Engineer: The target is a BrnT family toxin from Burkholderiaceae.

Target sequence: MRISFDPGKDVANNVKHGISLAMAAEIDWSDVMARPDTRSDYRELREIGFGFIGDRLYCVVFTQRGETFHVISLRKANMREVQDYAASY

Starting binder: NDYENLSDEEVKEFIKEFRSKLSEMQEEVETKELTAEELEEMFEEVLGILKQAVELGELHKKFYKELDDANMQALVVARMIKKKLEELQ

In silico complex, binder last:
């Protein structure tokens, strides 16, 4: 799995969430549950995914560019998102 | 029930009970030969704990981190149960 990200977005993500976008490489992408991000103003289809780094669930926003996932944001899933993830089994 | 009016000590007791029950369920899933029916019943219990933890975390924000940790423990147990159910089918 190949990951890319914009250095400016990486800085912003670190300031906002304390997490580098480079950590998206640690996600178990084979188990990511993703859906289209239908919010307006995106020129490129973004996806919202939920996947694990270790024993914690993370929320990753990304676009697929060929064989590369271009990561836009990364943060820990909140408690409601964890509940929804578990209920989706 | 009346989660909004719980004292700090009562919330701490709920968190302790959540974590204890989740640890017991994890041990059972790891060490016992459970039927599909038993696993499904445990899964429903885990979903109930997740729902309660979310509700408590929203009402008692000083305990959000501890409830978030319990919520993640519950999700790990839910994943283990789902894996076992898939192995039986």
């Amino acid at each position: 799995m190949r990951i890319s990200f914009d250095p400016g977005k990486d800085v912003a993500n670190n300031v906002k969430h304390g997490i580098s976008l480079a950590m998206a490489a640690e996600i178990d992408w084979s188990d990511v549950m993703a859906r289209p991000d239908t919010r307006s103003d995106y020129r490129e289809l973004r996806e919202i995914g939920f996947g694990f780094i270790g024993d914690r669930l993370y929320c990753v926003v990304f676009t697929q560019r060929g064989e590369t996932f271009h990561v836009i944001s990364l943060r820990k899933a909140n408690m409601r998102e964890v509940q929804d993830y578990a209920a989706s089994y | 029930n009346d989660y909004e009016n719980l004292s700090d000590e009562e919330v701490k007791e709920f968190i302790k009970e959540f974590r204890s029950k989740l640890s017991e369920m994890q041990e059972e899933v790891e060490t016992k030969e459970l039927t599909a029916e038993e696993l499904e019943e445990m899964f429903e219990e885990v979903l109930g704990i997740l729902k309660q933890a979310v509700e408590l975390g929203e009402l008692h924000k000083k305990f959000y981190k501890e409830l978030d940790d319990a919520n993640m423990q519950a999700l790990v147990v839910a994943r283990m149960i789902k894996k076992k159910l898939e192995e039986l089918q």

Analyst: Every structure and every effect on binding here comes from computation, not experiment.

Engineer: Is Ala53 to Ile, in the binder's second helix, likely to gain or lose affinity?

Analyst: Likely neither; predicted affinity holds. Both side chains only graze the target's Met79, so the added bulk seems to find little use. Ala53 stays.

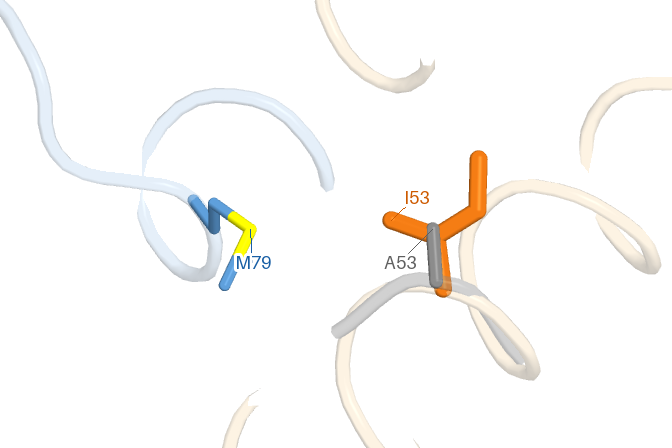
Ala53 to Ile beside target Met79, with the old side chain gray, the new one orange and target residues blue. In every panel, a dashed line is a polar contact in that particular model; the text counts only contacts that most of the models share.

Engineer: Do Lys51 to Ser and Ala53 to Val, in that same helix, push affinity up or down?

Analyst: Neither direction, the prediction suggests. Before and after, position 51 just brushes the target's Gln83, and position 53 its Met79. Both look peripheral, and neither replacement is kept.

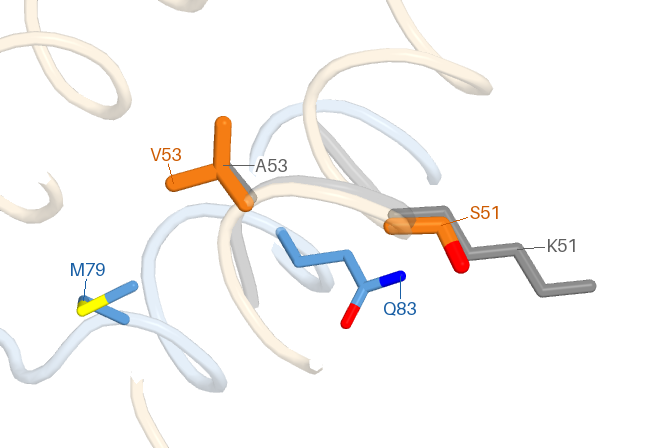
Lys51 to Ser and Ala53 to Val, with target Met79 and Gln83.

Engineer: In the third helix, is the effect of Asn71 to Arg with Lys82 to Arg positive, negative or null?

Analyst: Negative, as modelled. Arg71 still rests against the target's Met79 but lacks asparagine's hydrogen bond to that backbone, and binder Asp69 loses its salt bridge to target Arg56. Arg82 meets target Tyr89 as lysine did. That hints at position 71, without isolating it.

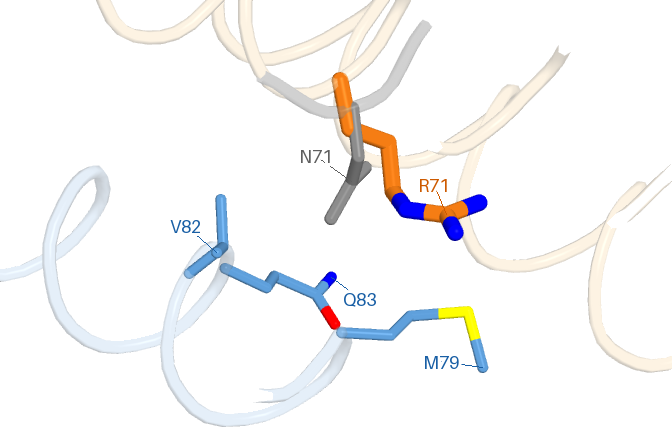
Asn71 to Arg, with target Met79, Val82 and Gln83.

Engineer: Do Leu50 to Phe in the second helix and Leu67 to Thr in the third do anything to binding?

Analyst: Yes, they are predicted to weaken it. Phe50 presses on the target's Gln83 and Ala86, where leucine made little contact, but the smaller Thr67 nearly lets go of Met79. Binder Val54 also leaves Met79, and Glu58 loses its salt bridge to target Arg80. Those losses may outweigh the new packing.

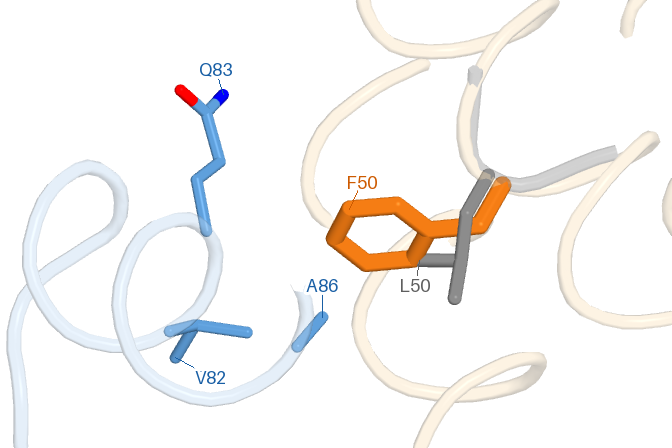
Leu50 to Phe near target Val82, Gln83 and Ala86, with the old binder laid onto the new pose.

Engineer: Would Asp69 to Lys with Arg79 to Asn, both in the third helix, gain or lose affinity?

Analyst: Likely lose a great deal, with no reliable bound structure predicted. Asp69 pairs with the target's Arg56, while Arg79 pairs with its Asp31 and lies against Phe52 and Tyr89. Lysine could repel Arg56, and asparagine lacks arginine's charge and reach. Either could be responsible.

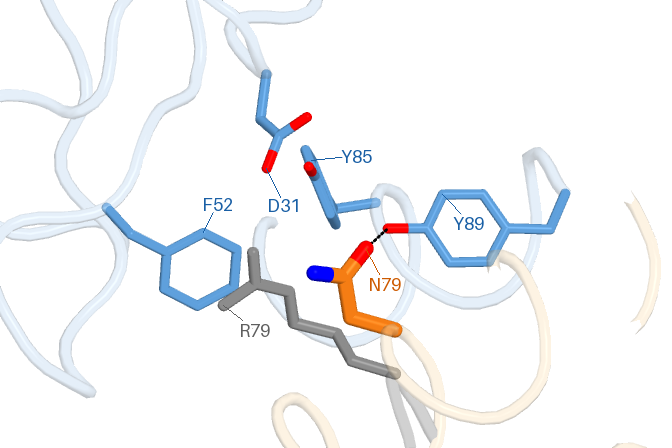
Arg79 to Asn, with target Asp31, Phe52, Tyr85 and Tyr89.

Engineer: What's your opinion of Asn71 to Phe alone: up or down?

Analyst: Far down in the prediction, and the binder's placement becomes uncertain. Phenylalanine cannot make asparagine's hydrogen bond, and its broad, rigid ring may not fit beside the target's Met79.

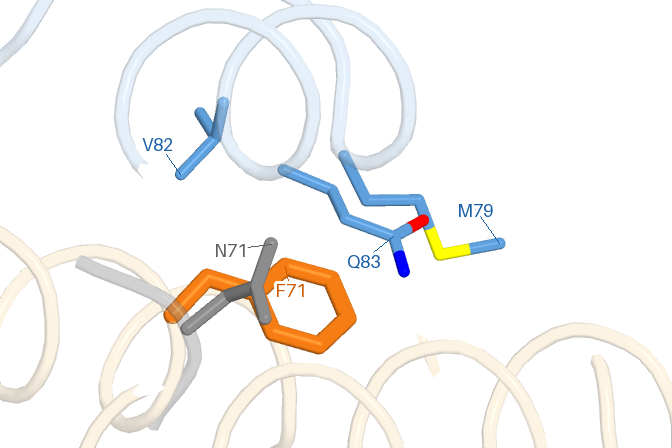
Asn71 to Phe, with target Met79, Val82 and Gln83.

Engineer: Is Asn71 to Leu, together with Glu58 to Asn in the second helix, positive, negative or null?

Analyst: Negative, by computation. Leu71 gives up the hydrogen bond, though it packs against the target's Met79 and now Val82. Neutral Asn58 drops the salt bridge to target Arg80 and finds no lasting partner. Two polar interactions go together, so their costs can't be separated.

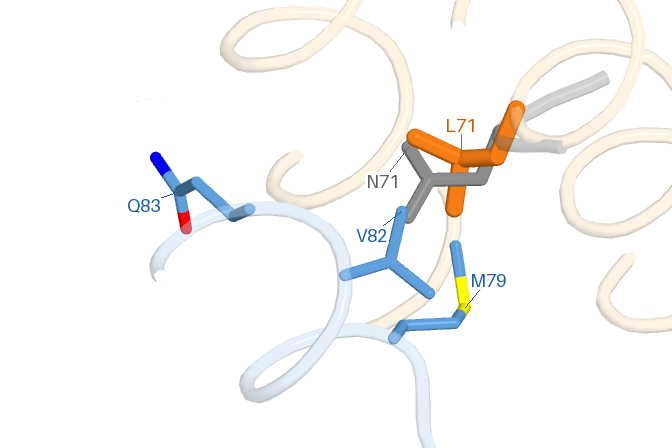
Asn71 to Leu, with target Met79, Val82 and Gln83.

Engineer: Do Leu67 to Ile and Leu75 to Arg, in the third helix, affect binding at all?

Analyst: Yes, predicted binding weakens sharply, and no trustworthy complex emerges. Leu67 lies against the target's Met79, and Leu75 sits among its Phe52, Leu57, Val82 and Ala86. Putting a charge into that hydrophobic patch is the likelier problem, though Ile67 may contribute.

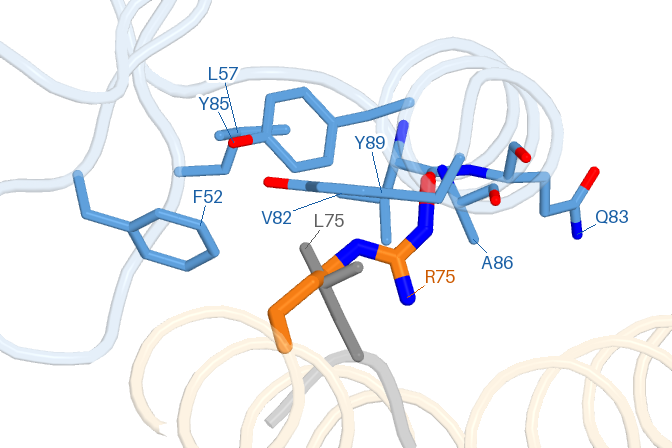
Leu75 to Arg, with target residues including Phe52, Leu57, Val82 and Ala86.

Engineer: How do you assess Met72 to Val, also in the third helix: gain or loss?

Analyst: A predicted gain. Methionine reaches the target's Arg56, Leu57 and Val82, while the shorter valine settles against Asp55 and Arg56. Binder Asn71 loses its hydrogen bond and Arg79 its salt bridge, so the contacts don't explain the improvement. Val72 is carried forward in the best design so far.

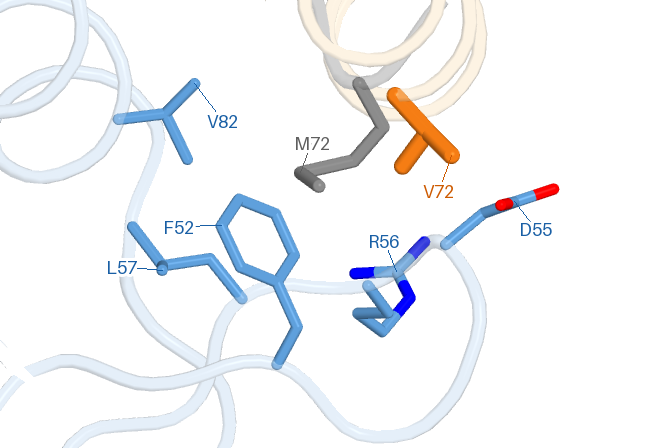
Met72 to Val, with target Phe52, Asp55, Arg56, Leu57 and Val82.

Engineer: From there, does Leu75 to Phe push affinity up or down?

Analyst: Steeply down, as modelled. The ring keeps leucine's partners and adds the target's Tyr85 and Tyr89, while binder Val72 comes away from Asp55. Perhaps the ring is too large to let the helix seat well. Touching more of the target need not mean fitting it better.

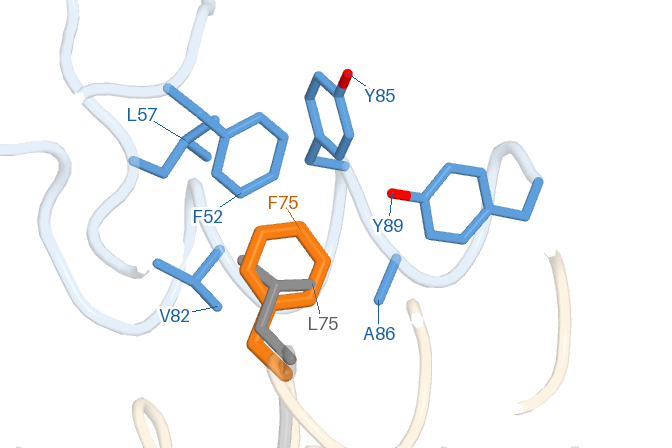
Leu75 to Phe, with target Phe52, Leu57, Val82, Tyr85, Ala86 and Tyr89.

Engineer: Take Val54 to Ile in the second helix and Tyr64 to Phe in the third. Positive, negative or null?

Analyst: Predicted negative. Ile54 covers the target's Met79, Arg80 and Gln83 as valine did. In the best design so far, Tyr64 hydrogen-bonds to the Met79 backbone, and phenylalanine keeps the packing but lacks the hydroxyl. That may be the cost, though binder Leu67 also slips off Met79 and Val72 off Asp55.

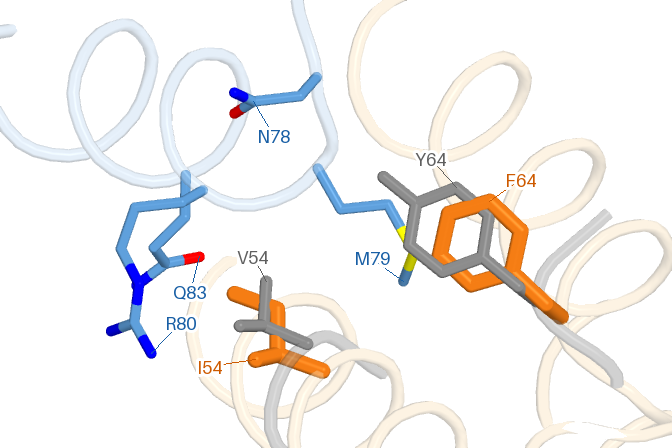
Val54 to Ile and Tyr64 to Phe, with target Asn78, Met79, Arg80 and Gln83.

Engineer: Do Phe43 to Tyr and Leu50 to Arg, in the second helix, do anything?

Analyst: Yes, they greatly weaken predicted binding, leaving no dependable docking. Phe43 rests on the target's Tyr89, and Leu50 skims Val82, Gln83 and Ala86. Both replacements add polarity near a largely hydrophobic surface, which could explain it, but neither is isolated.

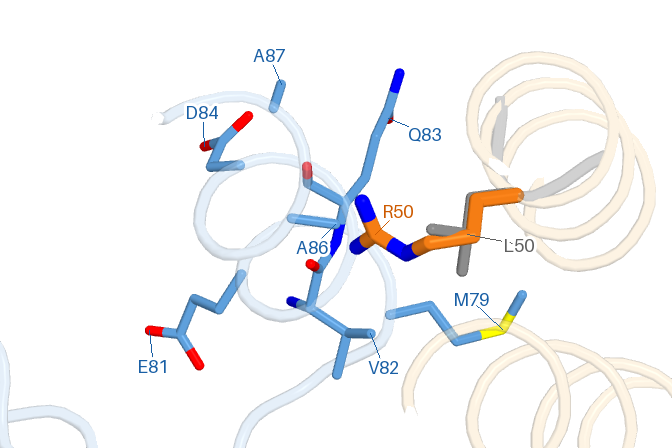
Leu50 to Arg near target Val82, Gln83 and Ala86, with the variant laid onto the earlier design's pose.

Engineer: Are Asn71 to Met and Lys82 to Tyr likely to gain or lose affinity?

Analyst: Likely to gain, by prediction. Asn71 has had no hydrogen bond to give up since Val72 arrived, and methionine extends its packing from the target's Met79 to Val82. Leucine did that too, but with other changes around it. Tyr82 offers target Tyr89 an aromatic partner in place of lysine. Either may help, and both are kept, although binder Leu67 and Asp68 leave Met79.

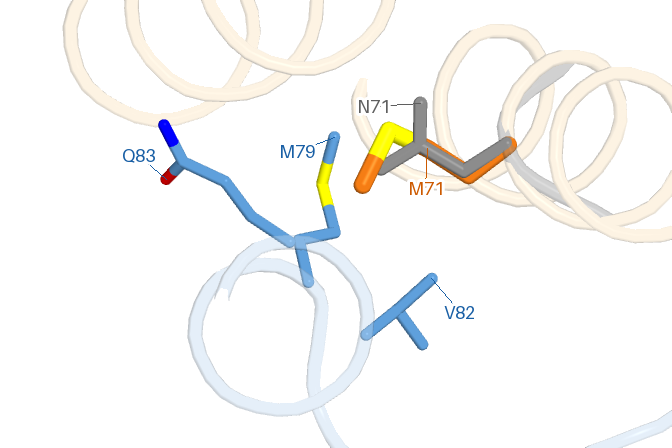
Asn71 to Met, with target Met79, Val82 and Gln83.

Engineer: Up or down for Lys51 to Ala with Leu75 to Thr?

Analyst: Down, in the model. Position 51 remains marginal to the target's Gln83, but Thr75 only skims Phe52, Asp55 and Val82, where leucine packed firmly. A small polar side chain probably underfills the patch. Binder Arg79 gains a hydrogen bond to the target's Gly54 backbone, while Asp69 loses its salt bridge. Neither replacement stays.

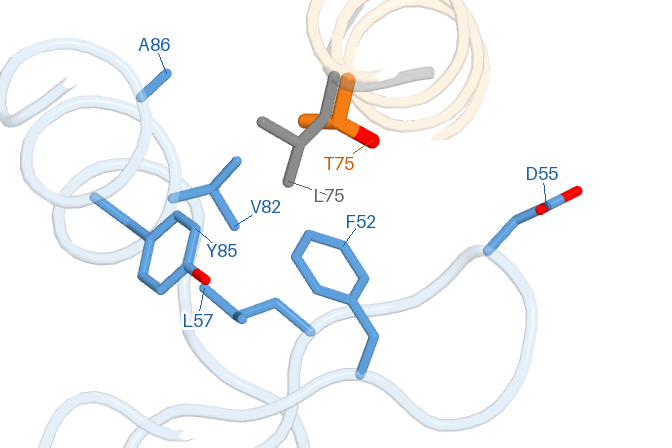
Leu75 to Thr, with target residues including Phe52, Asp55, Leu57 and Val82.

Engineer: Is the effect of Leu50 to Met with Ala53 to Ile positive, negative or null?

Analyst: Positive, as computed. Met50 packs against the target's Ala86, which leucine only brushed, while Ile53 still just grazes Met79. Ile53 alone was neutral in the first step, which points to the flexible methionine, though the background has changed. Binder Asp69 loses its salt bridge, and Leu75 leaves target Leu57 and Ala86. Both replacements join the best design so far.

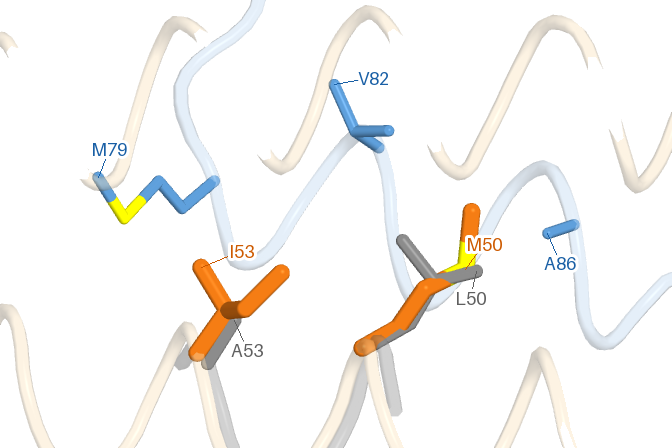
Leu50 to Met and Ala53 to Ile, with target Met79, Val82 and Ala86.

Engineer: Do Phe14 to Tyr, in the first helix, and Val54 to Ile do anything to binding?

Analyst: Not really; the prediction is neutral. Position 14 makes no sustained target contact either way, and Ile54 keeps valine's partners. Neither is kept. This tolerance of Ile54 suggests that Phe64 caused the earlier drop when the two were paired.

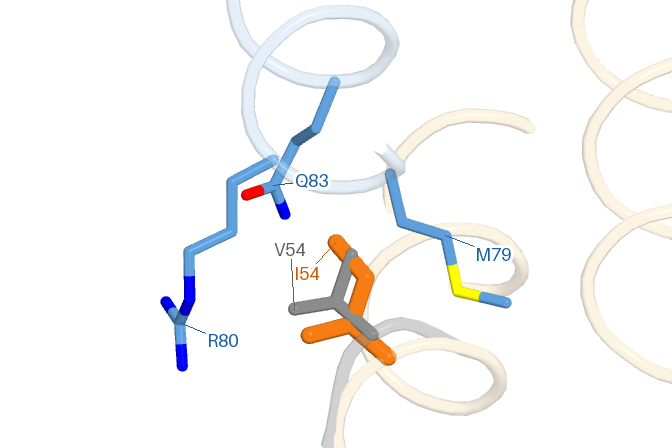
Val54 to Ile, with target Met79, Arg80 and Gln83.

Engineer: Which design is best overall?

Analyst: The one carrying Met50, Ile53, Met71, Val72 and Tyr82. It has a confidently modelled interface and is predicted to bind far better than the start.

Final sequence: NDYENLSDEEVKEFIKEFRSKLSEMQEEVETKELTAEELEEMFEEVLGIMKQIVELGELHKKFYKELDDAMVQALVVARMIYKKLEELQ

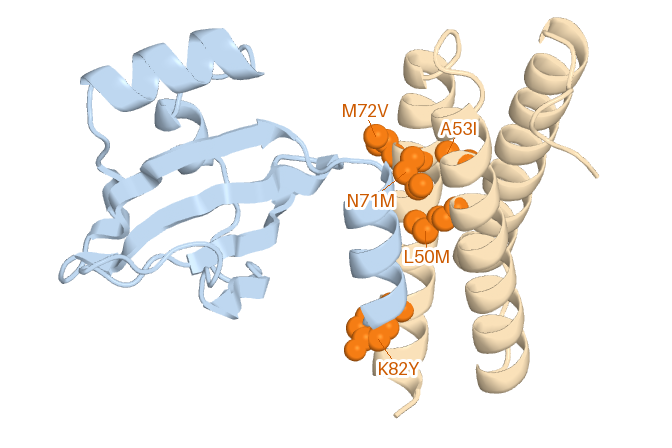
The final complex, with the target pale blue, the binder pale orange and side chains that differ from the start as orange spheres.

Engineer: What does this target want from a binder?

Analyst: The predictions favor well-fitted, mostly hydrophobic packing from the second and third helices. Binder Leu75 sits against target Phe52 and Val82, and seems to need a medium-sized aliphatic side chain. Val54, Tyr64 and Met71 surround the target's Met79, and Leu47 and Met50 cover its Ala86. Phe43, Arg79 and Tyr82 meet its Tyr89, while the compact Val72 and Val76 lie against its Asp55. Acidic Glu58 and Asp68 complement the target's Arg80 and Arg56. Positions 14, 51 and 53 appear tolerant.

The clearest thing to avoid is phenylalanine at 71 or 75, each sharply unfavorable alone in the predictions. Paired replacements also caution against arginine at 50, 71 or 75, threonine at 67 or 75, removing the Tyr64 hydroxyl, and neutralizing or reversing the charges at 58, 69 and 79.